Shaping a minibinder against FAM169A

The surface covered by the binder combined a hydrophobic patch between helices, an exposed strand edge, and neighbouring loops bearing both charged and nonpolar side chains. It belonged to UPF0611 protein FAM169A from Ponerini ants, and the sequence used may be a single domain of that protein.

Target sequence: MLCPRCAWCVRTAVTRLDLRTLLVQSDVQRIDCVDGDHFIGVTLNGQIIDVNDSYDAEDGWREVRTDRDKVLYYVLSQVVYPDMDAPRPERFESLYALAGELDVMLLRWQEGKAVGFYTVKFAGAEVPSMRERYRMPVVDTAYVRSEYRNRGFGTEILSDVIARFPNEDIGFSKPISNGMLRSGYS

Starting binder: MSESEVFDLLALVISLLFKLLRDADYNLYIRRRRSEDDGSTTFSVYMYNDDDDDDDVLVASLSFSS

A model of the two together, with the target as the first chain:
């Protein structure tokens, strides 16, 4: 497969993704350009899944349930966020781990395109690398694509998660701090 | 103040607090309370730390009428 970004590159790598933690048993393959060291695409059962395509989804924050939407969440969290808004260690930013098996995953849909995500850990879920459990539902990752910022989508996460957990305190972990809420607000 | 304006201000307050607390081991949570008397809703923002027994600290409170 020829790399669409490198005129001289003819080497690609195909990696089978293990997305069992997202409860995806289907064949998911990631394609990267070896010579250019960049992402080319992802397939679900041989079909290309692209975050720039339009899909049949209603606008708003929608819970992720299908394998197609889980793959879109994977691409947004593991490829688009690191490439577009690459975390800067000097600003104490970090990459996001994929959601756990019991976590809630949501995508923001705008005119059929998946433009953002957030995830929630339930009360009682284990805190990673600790012997403690969350006291309350916690929003632990969040992202809105840069070209869709300043439209209120980030601020919607507050109203959306509060509506989904109406009688509970709602926690926010540091990895979702300034980038998510500031960009969605402003 | 409208509900939309309250959420905008909440987002700003949370963002500013995380920026100020970047090097500290603190997290934030929001508590919603509705008054049965006048129908107002209050959002309170707390700071907490999982590693000690200290009480949670109220750091902001915003109200609006439904």
């Amino acid at each position: 497969m020829l790399c669409p970004r490198c005129a001289w590159c003819v080497r690609t790598a195909v990696t089978r993704l293990d997305l069992r933690t997202l409860l995806v048993q289907s064949d998911v393959q990631r394609i990267d350009c070896v010579d250019g060291d960049h992402f080319i695409g992802v397939t679900l059962n041989g079909q290309i899944i692209d975050v720039n395509d339009s899909y049949d989804a209603e606008d708003g924050w929608r819970e992720v349930r299908t394998d197609r939407d889980k793959v879109l969440y994977y691409v947004l969290s593991q490829v688009v966020y690191p490439d577009m808004d690459a975390p800067r260690p000097e600003r104490f930013e970090s990459l996001y781990a994929l959601a756990g098996e019991l976590d809630v995953m949501l995508l923001r849909w705008q005119e059929g395109k998946a433009v953002g995500f957030y995830t929630v850990k339930f009360a009682g879920a284990e805190v990673p690398s600790m012997r403690e459990r969350y006291r309350m539902p916690v929003v632990d990752t969040a992202y809105v694509r840069s070209e869709y910022r300043n439209r209120g989508f980030g601020t919607e996460i507050l109203s959306d998660v509060i509506a989904r957990f109406p009688n509970e305190d709602i926690g926010f972990s540091k990895p979702i701090s300034n980038g998510m809420l500031r960009s969605g607000y402003s | 103040m409208s509900e939309s304006e309250v959420f905008d201000l909440l987002a700003l307050v949370i963002s500013l607090l995380f920026k100020l607390l970047r090097d500290a081991d603190y997290n934030l949570y929001i508590r919603r309370r509705r008054s049965e008397d006048d129908g107002s809703t209050t959002f309170s923002v707390y700071m907490y730390n999982d590693d000690d027994d200290d009480d949670d600290v109220l750091v902001a409170s915003l109200s609006f009428s439904s």

The 66-residue binder laid a helix against the patch and paired a strand with the target's edge. Plausible as they seem, all structures and binding effects here were computed, not measured. Each trial mutated the best binder so far, called the parent sequence, and was judged against it. Mutated residues are always the binder's, and their contact partners the target's.

Trial 1 changed tyrosine 48 to leucine and aspartate 56 to proline. Tyr48, on the second strand, had grazed Met136 and Val138, while the loop residue Asp56 formed a salt bridge with Arg135. The result was a predicted loss. Leu48 only brushed Arg135 and Pro56 made no lasting contact, so losing the bridge may have contributed.

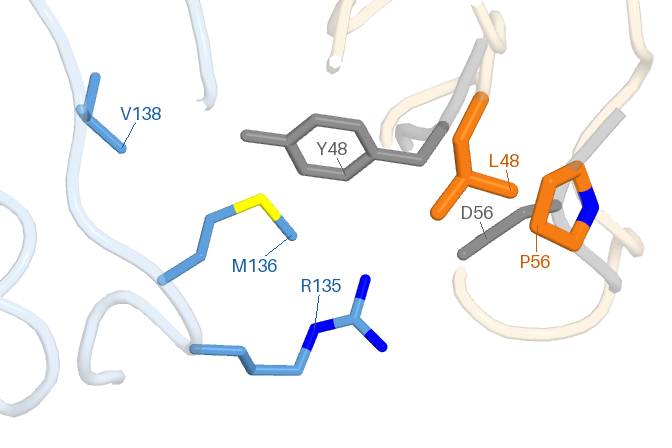
Tyrosine 48 to leucine and aspartate 56 to proline near Arg135, Met136 and Val138, with old side chains gray, new ones orange and target residues blue. In every panel, a dashed line is a polar contact in that particular model; some don't hold up in repeat predictions, and the text doesn't count them.

Trial 2 mutated the same lightly engaged tyrosine 48 to arginine. This variant underperformed in silico. Arg48 formed a salt bridge with Glu132 but sat near Arg135, and the binder shifted. Repulsion, or the missing aromatic ring, perhaps outweighed the new bridge.

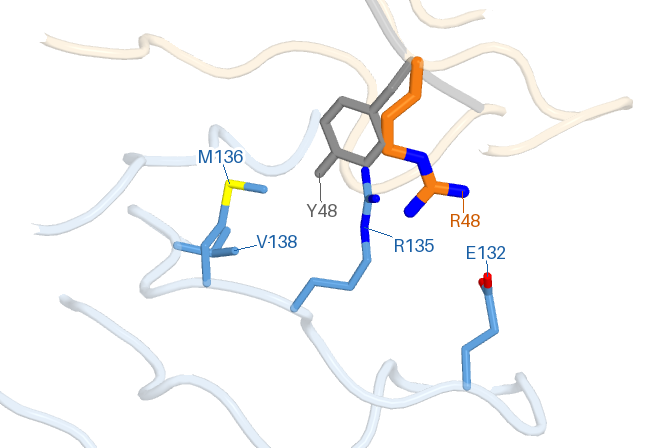
Tyrosine 48 to arginine, with Glu132, Arg135, Met136 and Val138.

Trial 3 combined leucine 28 to phenylalanine with aspartate 56 to glutamate. Leu28, on the first strand, had hydrogen-bonded to Phe172 backbone to backbone, and Asp56 had paired with Arg135. A large predicted loss followed. Both interactions survived, but the binder's Phe7 left Ile162 and its Phe18 left Phe172, suggesting disturbed helix packing.

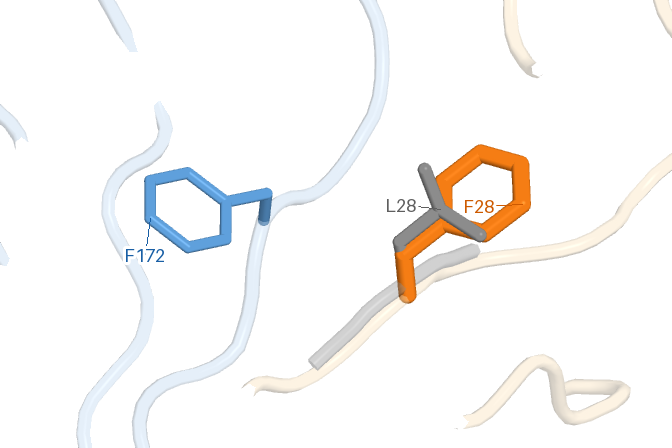
Leucine 28 to phenylalanine, beside Phe172.

Trial 4 changed leucine 28 to arginine and arginine 31 to glycine. Leu28 had paired with Phe172, and Arg31, along the same strand, had formed a salt bridge with Asp169. The predicted effect was strongly negative, and the binder could not be placed reliably. Glycine cannot keep that bridge and tends to weaken strands, although either mutation could have been responsible.

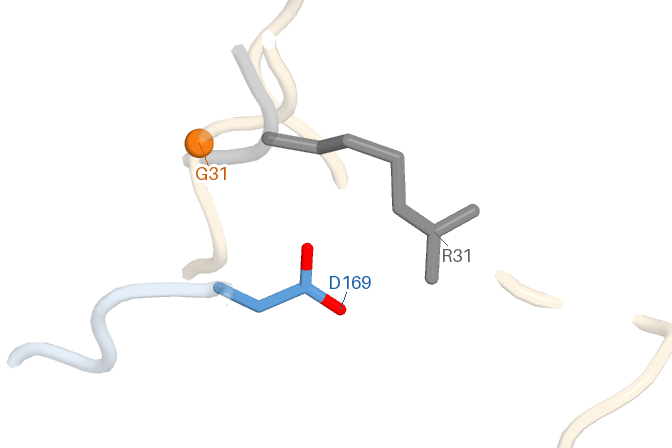
Arginine 31 to glycine near Asp169, overlaid on the parent's pose.

Trial 5 introduced arginine 22 to isoleucine and isoleucine 30 to glutamate. The helix residue Arg22 had rested against Phe92, while Ile30 touched Phe172 and bonded to the backbone of Ile170. The pair underperformed badly in silico, yielding no trustworthy arrangement of the complex. Burying a charge among hydrophobic residues was a plausible cause.

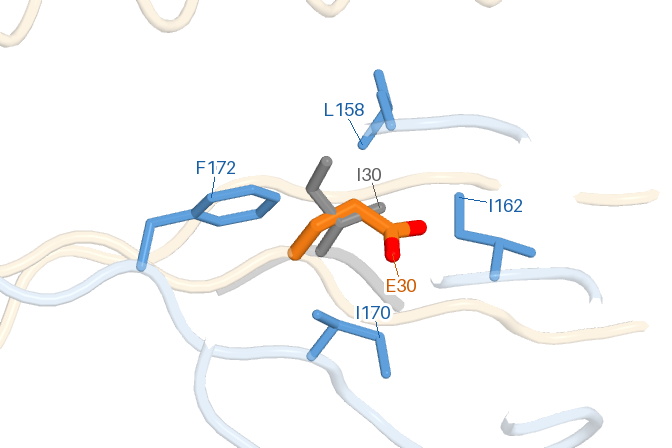
Isoleucine 30 to glutamate, with Leu158, Ile162, Ile170 and Phe172.

Trial 6 tested aspartate 56 to glutamate alone, lengthening the partner of Arg135. Its predicted effect was negative, though less so than in trial 3. The salt bridge persisted, while the binder's Ile14 lost touch with Leu181. Charge alone was apparently insufficient, and the shorter side chain may have fitted better.

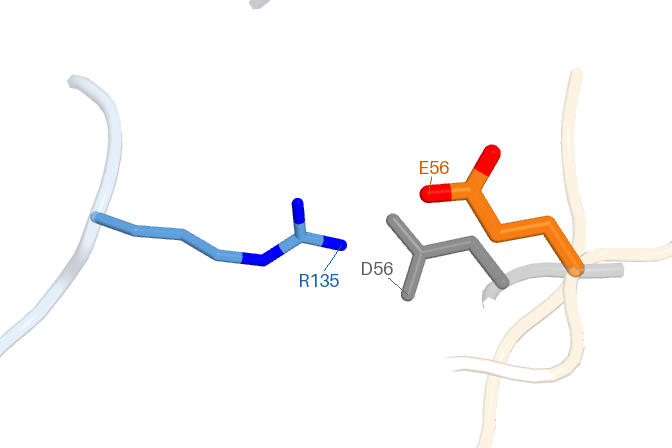
Aspartate 56 to glutamate, beside Arg135.

Trial 7 changed phenylalanine 7 to methionine, where the binder's helix met Leu158, Ser159 and Ile162. This brought a predicted gain, and Met7 entered the parent sequence. It kept all three partners, while the binder's Ile30 reached Ile162 and its Lys19 replaced Ile14 against Leu181. A flexible chain probably settled here more easily than a rigid ring.

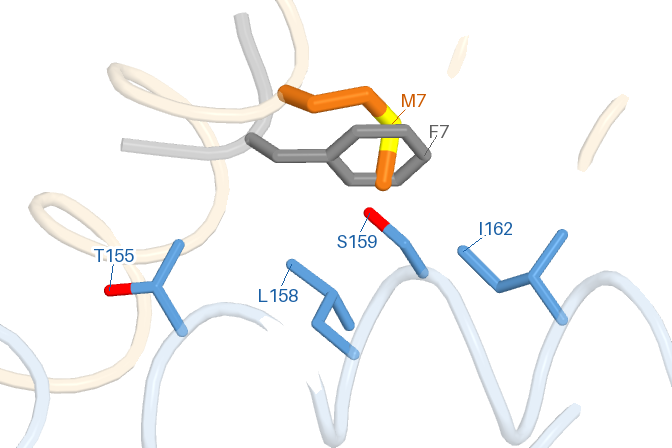
Phenylalanine 7 to methionine, with Thr155, Leu158, Ser159 and Ile162.

Trial 8 paired leucine 28 to methionine with isoleucine 30 to valine. Both original residues bonded to the target's strand, and Ile30 also touched Ile162 and Phe172. The outcome was a predicted loss. The backbone bonds held, but Val30 reached neither side chain, so it may have been too small.

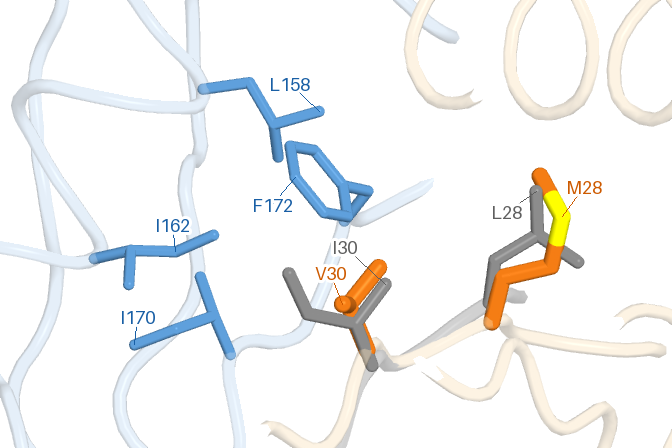
Isoleucine 30 to valine and leucine 28 to methionine, with Ile162, Ile170 and Phe172.

Trial 9 changed two loop residues, alanine 24 to threonine and aspartate 50 to tryptophan. Ala24 had made a backbone hydrogen bond with Lys174, and Asp50 lay near the similarly charged Glu132. The variant outperformed its parent in silico, and both mutations were kept. Thr24 retained the bond, while Trp50 spread across Val127, Met130, Glu132 and Tyr134. Trading repulsion for broad packing likely helped, although neither mutation was tested alone.

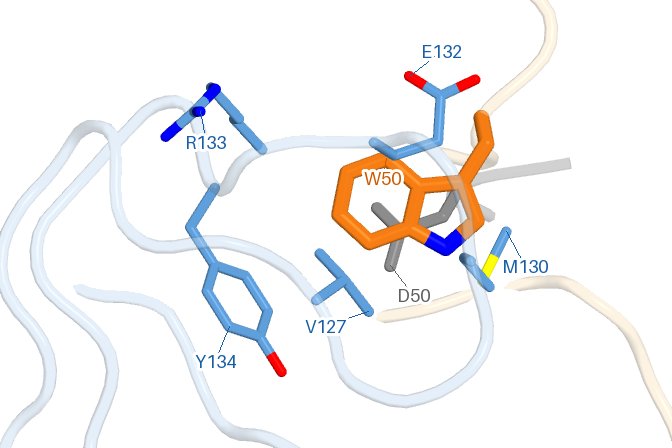
Aspartate 50 to tryptophan, with Val127, Met130, Glu132 and Tyr134.

Trial 10 mutated methionine 7 to leucine, at a position then touching Leu158 and Ser159. The predicted effect was neutral, so methionine stayed. Leu7 retained only Ser159, yet apparently either aliphatic side chain could serve.

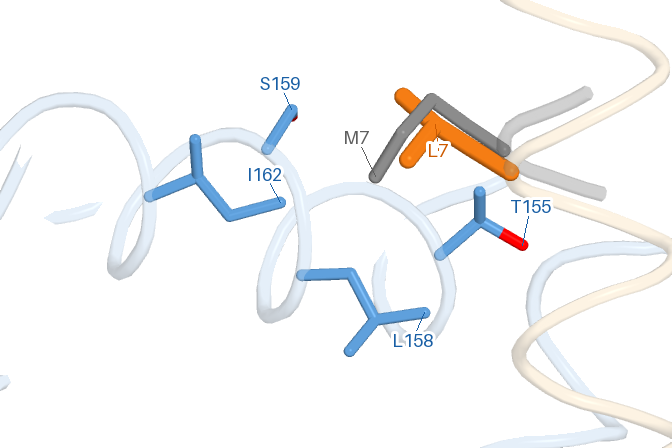
Methionine 7 to leucine, with Leu158, Ser159 and Ile162.

Trial 11 changed alanine 11 to glutamate and serine 15 to aspartate on the helix. Both had grazed Leu181, and Ala11 also Leu158. The variant merely matched the parent in silico and was dropped. Glu11 hydrogen-bonded to Thr155 and Asp15 met Leu181 and Tyr185, but the cost of shielding charges from water may have cancelled any benefit.

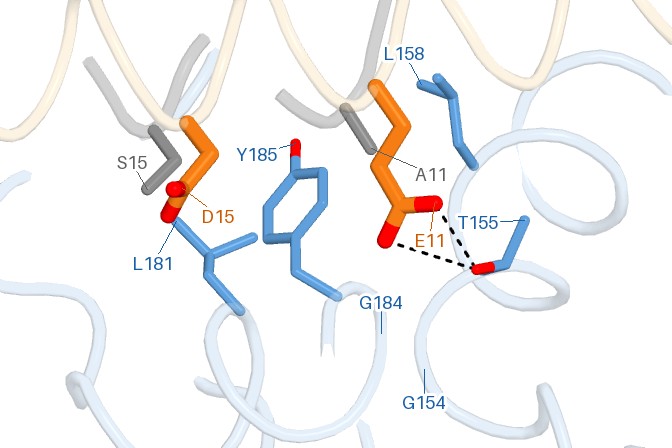
Alanine 11 to glutamate and serine 15 to aspartate, with Thr155, Leu181 and Tyr185.

Trial 12 combined isoleucine 14 to phenylalanine with asparagine 27 to leucine. On the helix, Ile14 had touched Leu158 and Phe172; on the strand, Asn27 had skimmed Lys174. The predicted effect was positive, and both joined the parent sequence. Phe14 kept the same partners with a larger surface, and Leu27 lay against Lys174, whose long stem is nonpolar. Either could have improved hydrophobic packing.

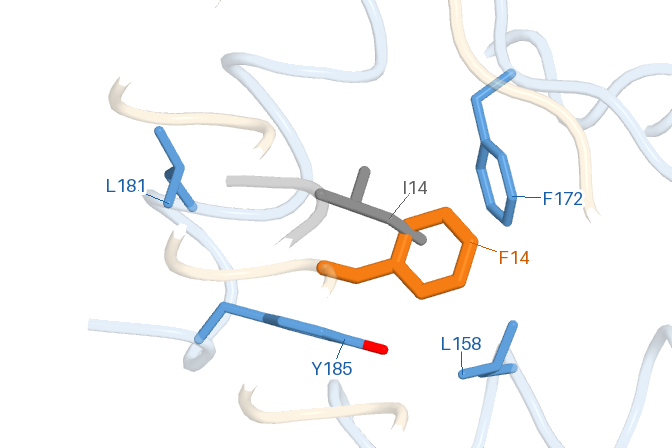
Isoleucine 14 to phenylalanine, with Leu158, Phe172, Leu181 and Tyr185.

Trial 13 changed phenylalanine 18 to glutamine and tyrosine 29 to isoleucine. Phe18 had nestled among Phe172, Ser177, Met180, Leu181 and Tyr185, while Tyr29, on the first strand, touched Met136 and Asp169. The predicted loss was large. Ile29 kept its partners, but Gln18 held only Leu181. A polar amide seemed ill suited to this pocket, though its share of the loss was uncertain.

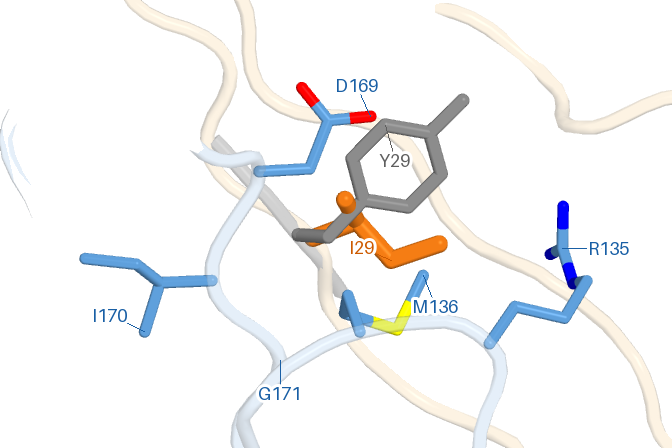
Tyrosine 29 to isoleucine, with Met136 and Asp169.

Trial 14 took isoleucine 30 to leucine, where the side chain had contacted Ile162 and Ile170. No appreciable change was predicted, and isoleucine remained. Leu30 preserved the Ile162 contact and the backbone bond, suggesting that size and hydrophobicity mattered more than branching.

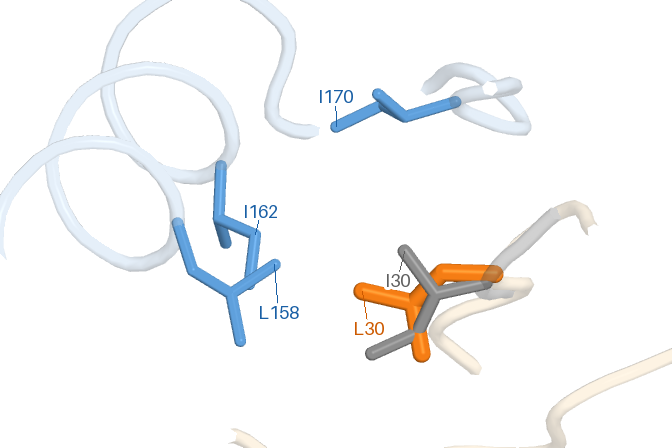
Isoleucine 30 to leucine, with Leu158, Ile162 and Ile170.

Trial 15 introduced arginine 31 to lysine and phenylalanine 43 to tryptophan. Arg31 had paired with Asp169, and Phe43, on the second strand, touched Ile162. In silico, the variant underperformed by a wide margin. Both contacts remained, but the binder's Phe14 left Leu158 and its Phe18 left Met180. The bulkier ring may have displaced the helix, or lysine may have anchored the strand less well.

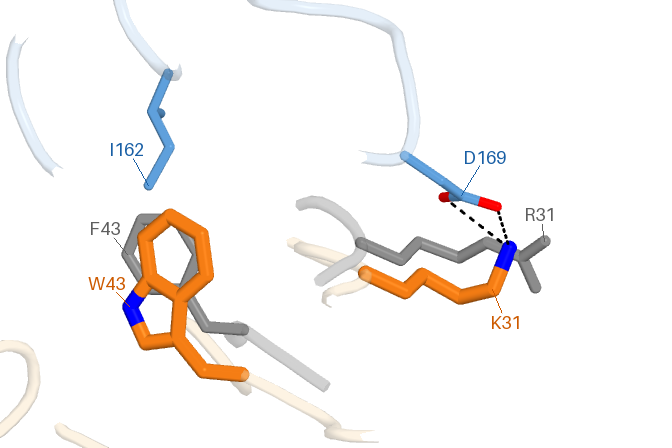
Arginine 31 to lysine and phenylalanine 43 to tryptophan, with Ile162 and Asp169.

Trial 16 changed valine 13 to methionine and lysine 19 to glutamate on the helix. Val13 had no persistent partner, while Lys19 leaned on Leu181. There was neither a predicted gain nor a loss, and the parent stood. Neither new residue engaged the target steadily, so the Lys19 contact was probably dispensable.

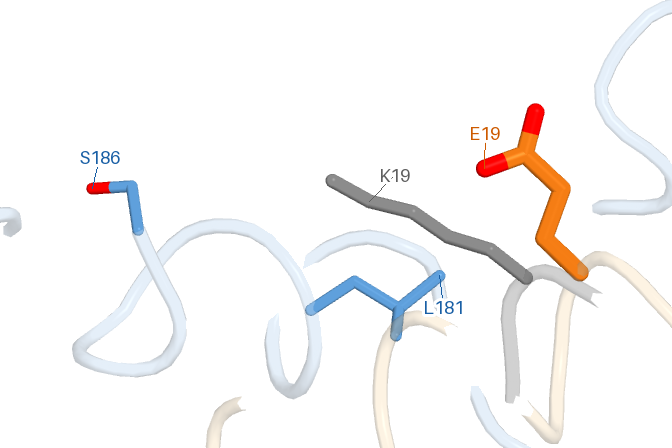
Lysine 19 to glutamate, with Leu181 and Ser186.

Trial 17 isolated tyrosine 29 to isoleucine, beside Met136 and Asp169. The predicted effect was strongly negative, even with the binder's Phe18 intact. Ile29 kept both partners, but Phe18 lost Phe172 and Met180, hinting that the tyrosine ring helped position the whole binder. This mutation alone could therefore have explained trial 13.

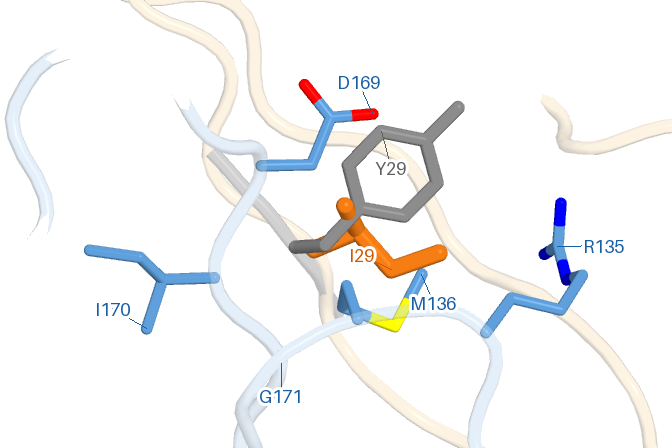
Tyrosine 29 to isoleucine, with Arg135, Met136, Asp169 and Gly171.

Trial 18 combined leucine 21 to lysine with threonine 41 to valine. The helix residue Leu21 had made a backbone hydrogen bond with Lys174; Thr41, on the second strand, had no regular partner. The pair gave a predicted loss. Val41 stayed unengaged, Lys21 only grazed Lys174, and the binder's Phe18 lost Met180 and Leu181. The helix may have loosened.

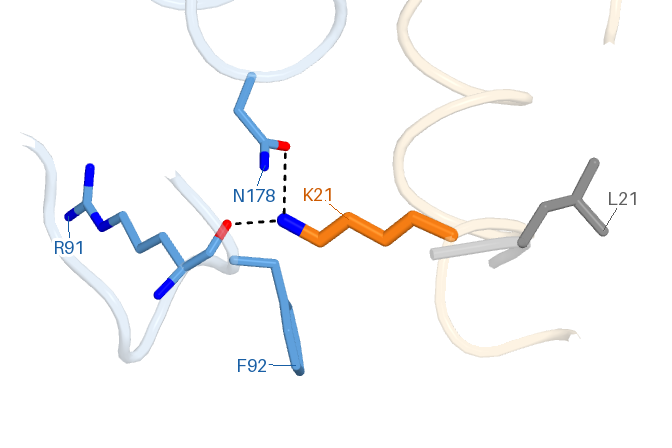
Leucine 21 to lysine near Arg91, Phe92 and Asn178, with the parent overlaid on the new pose.

The best design was thus that of trial 12, carrying Met7, Phe14, Thr24, Leu27 and Trp50. It far outperformed the starting binder in silico, with a confidently predicted interface.

Final binder: MSESEVMDLLALVFSLLFKLLRDTDYLLYIRRRRSEDDGSTTFSVYMYNWDDDDDDVLVASLSFSS

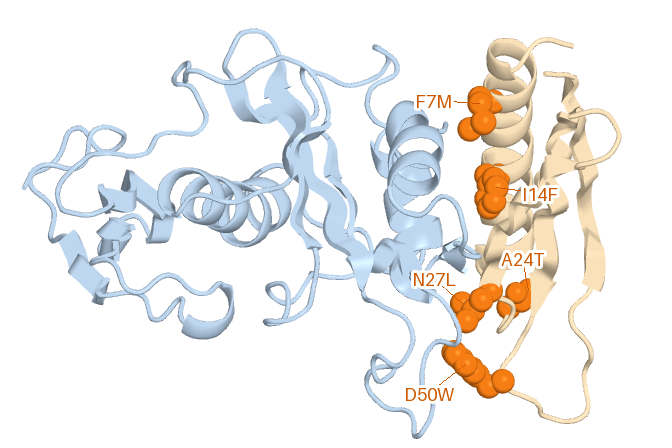
The final complex, with the target pale blue, the binder pale orange and mutated side chains as orange spheres.

The predictions favored a binder helix with methionine or leucine at position 7, and phenylalanines at 14 and 18 against the target's patch around Leu158 and Phe172. They favored a strand paired with the target's Ile170 and Phe172, with leucines at 27 and 28, tyrosine at 29, isoleucine or leucine at 30, and arginine at 31 facing Asp169. In the binder's loops, they preferred tryptophan at 50 against the target's Val127 to Tyr134 stretch, and aspartate at 56 opposite its Arg135.

The clearest binder substitutions to avoid, each tested alone, were isoleucine at 29, arginine at 48 and glutamate at 56. Paired mutations also argued against a charged or smaller residue at 30, lysine at 21 and extra bulk at 43. Keeping a contact did not guarantee keeping predicted affinity, since even conservative mutations could unsettle packing elsewhere.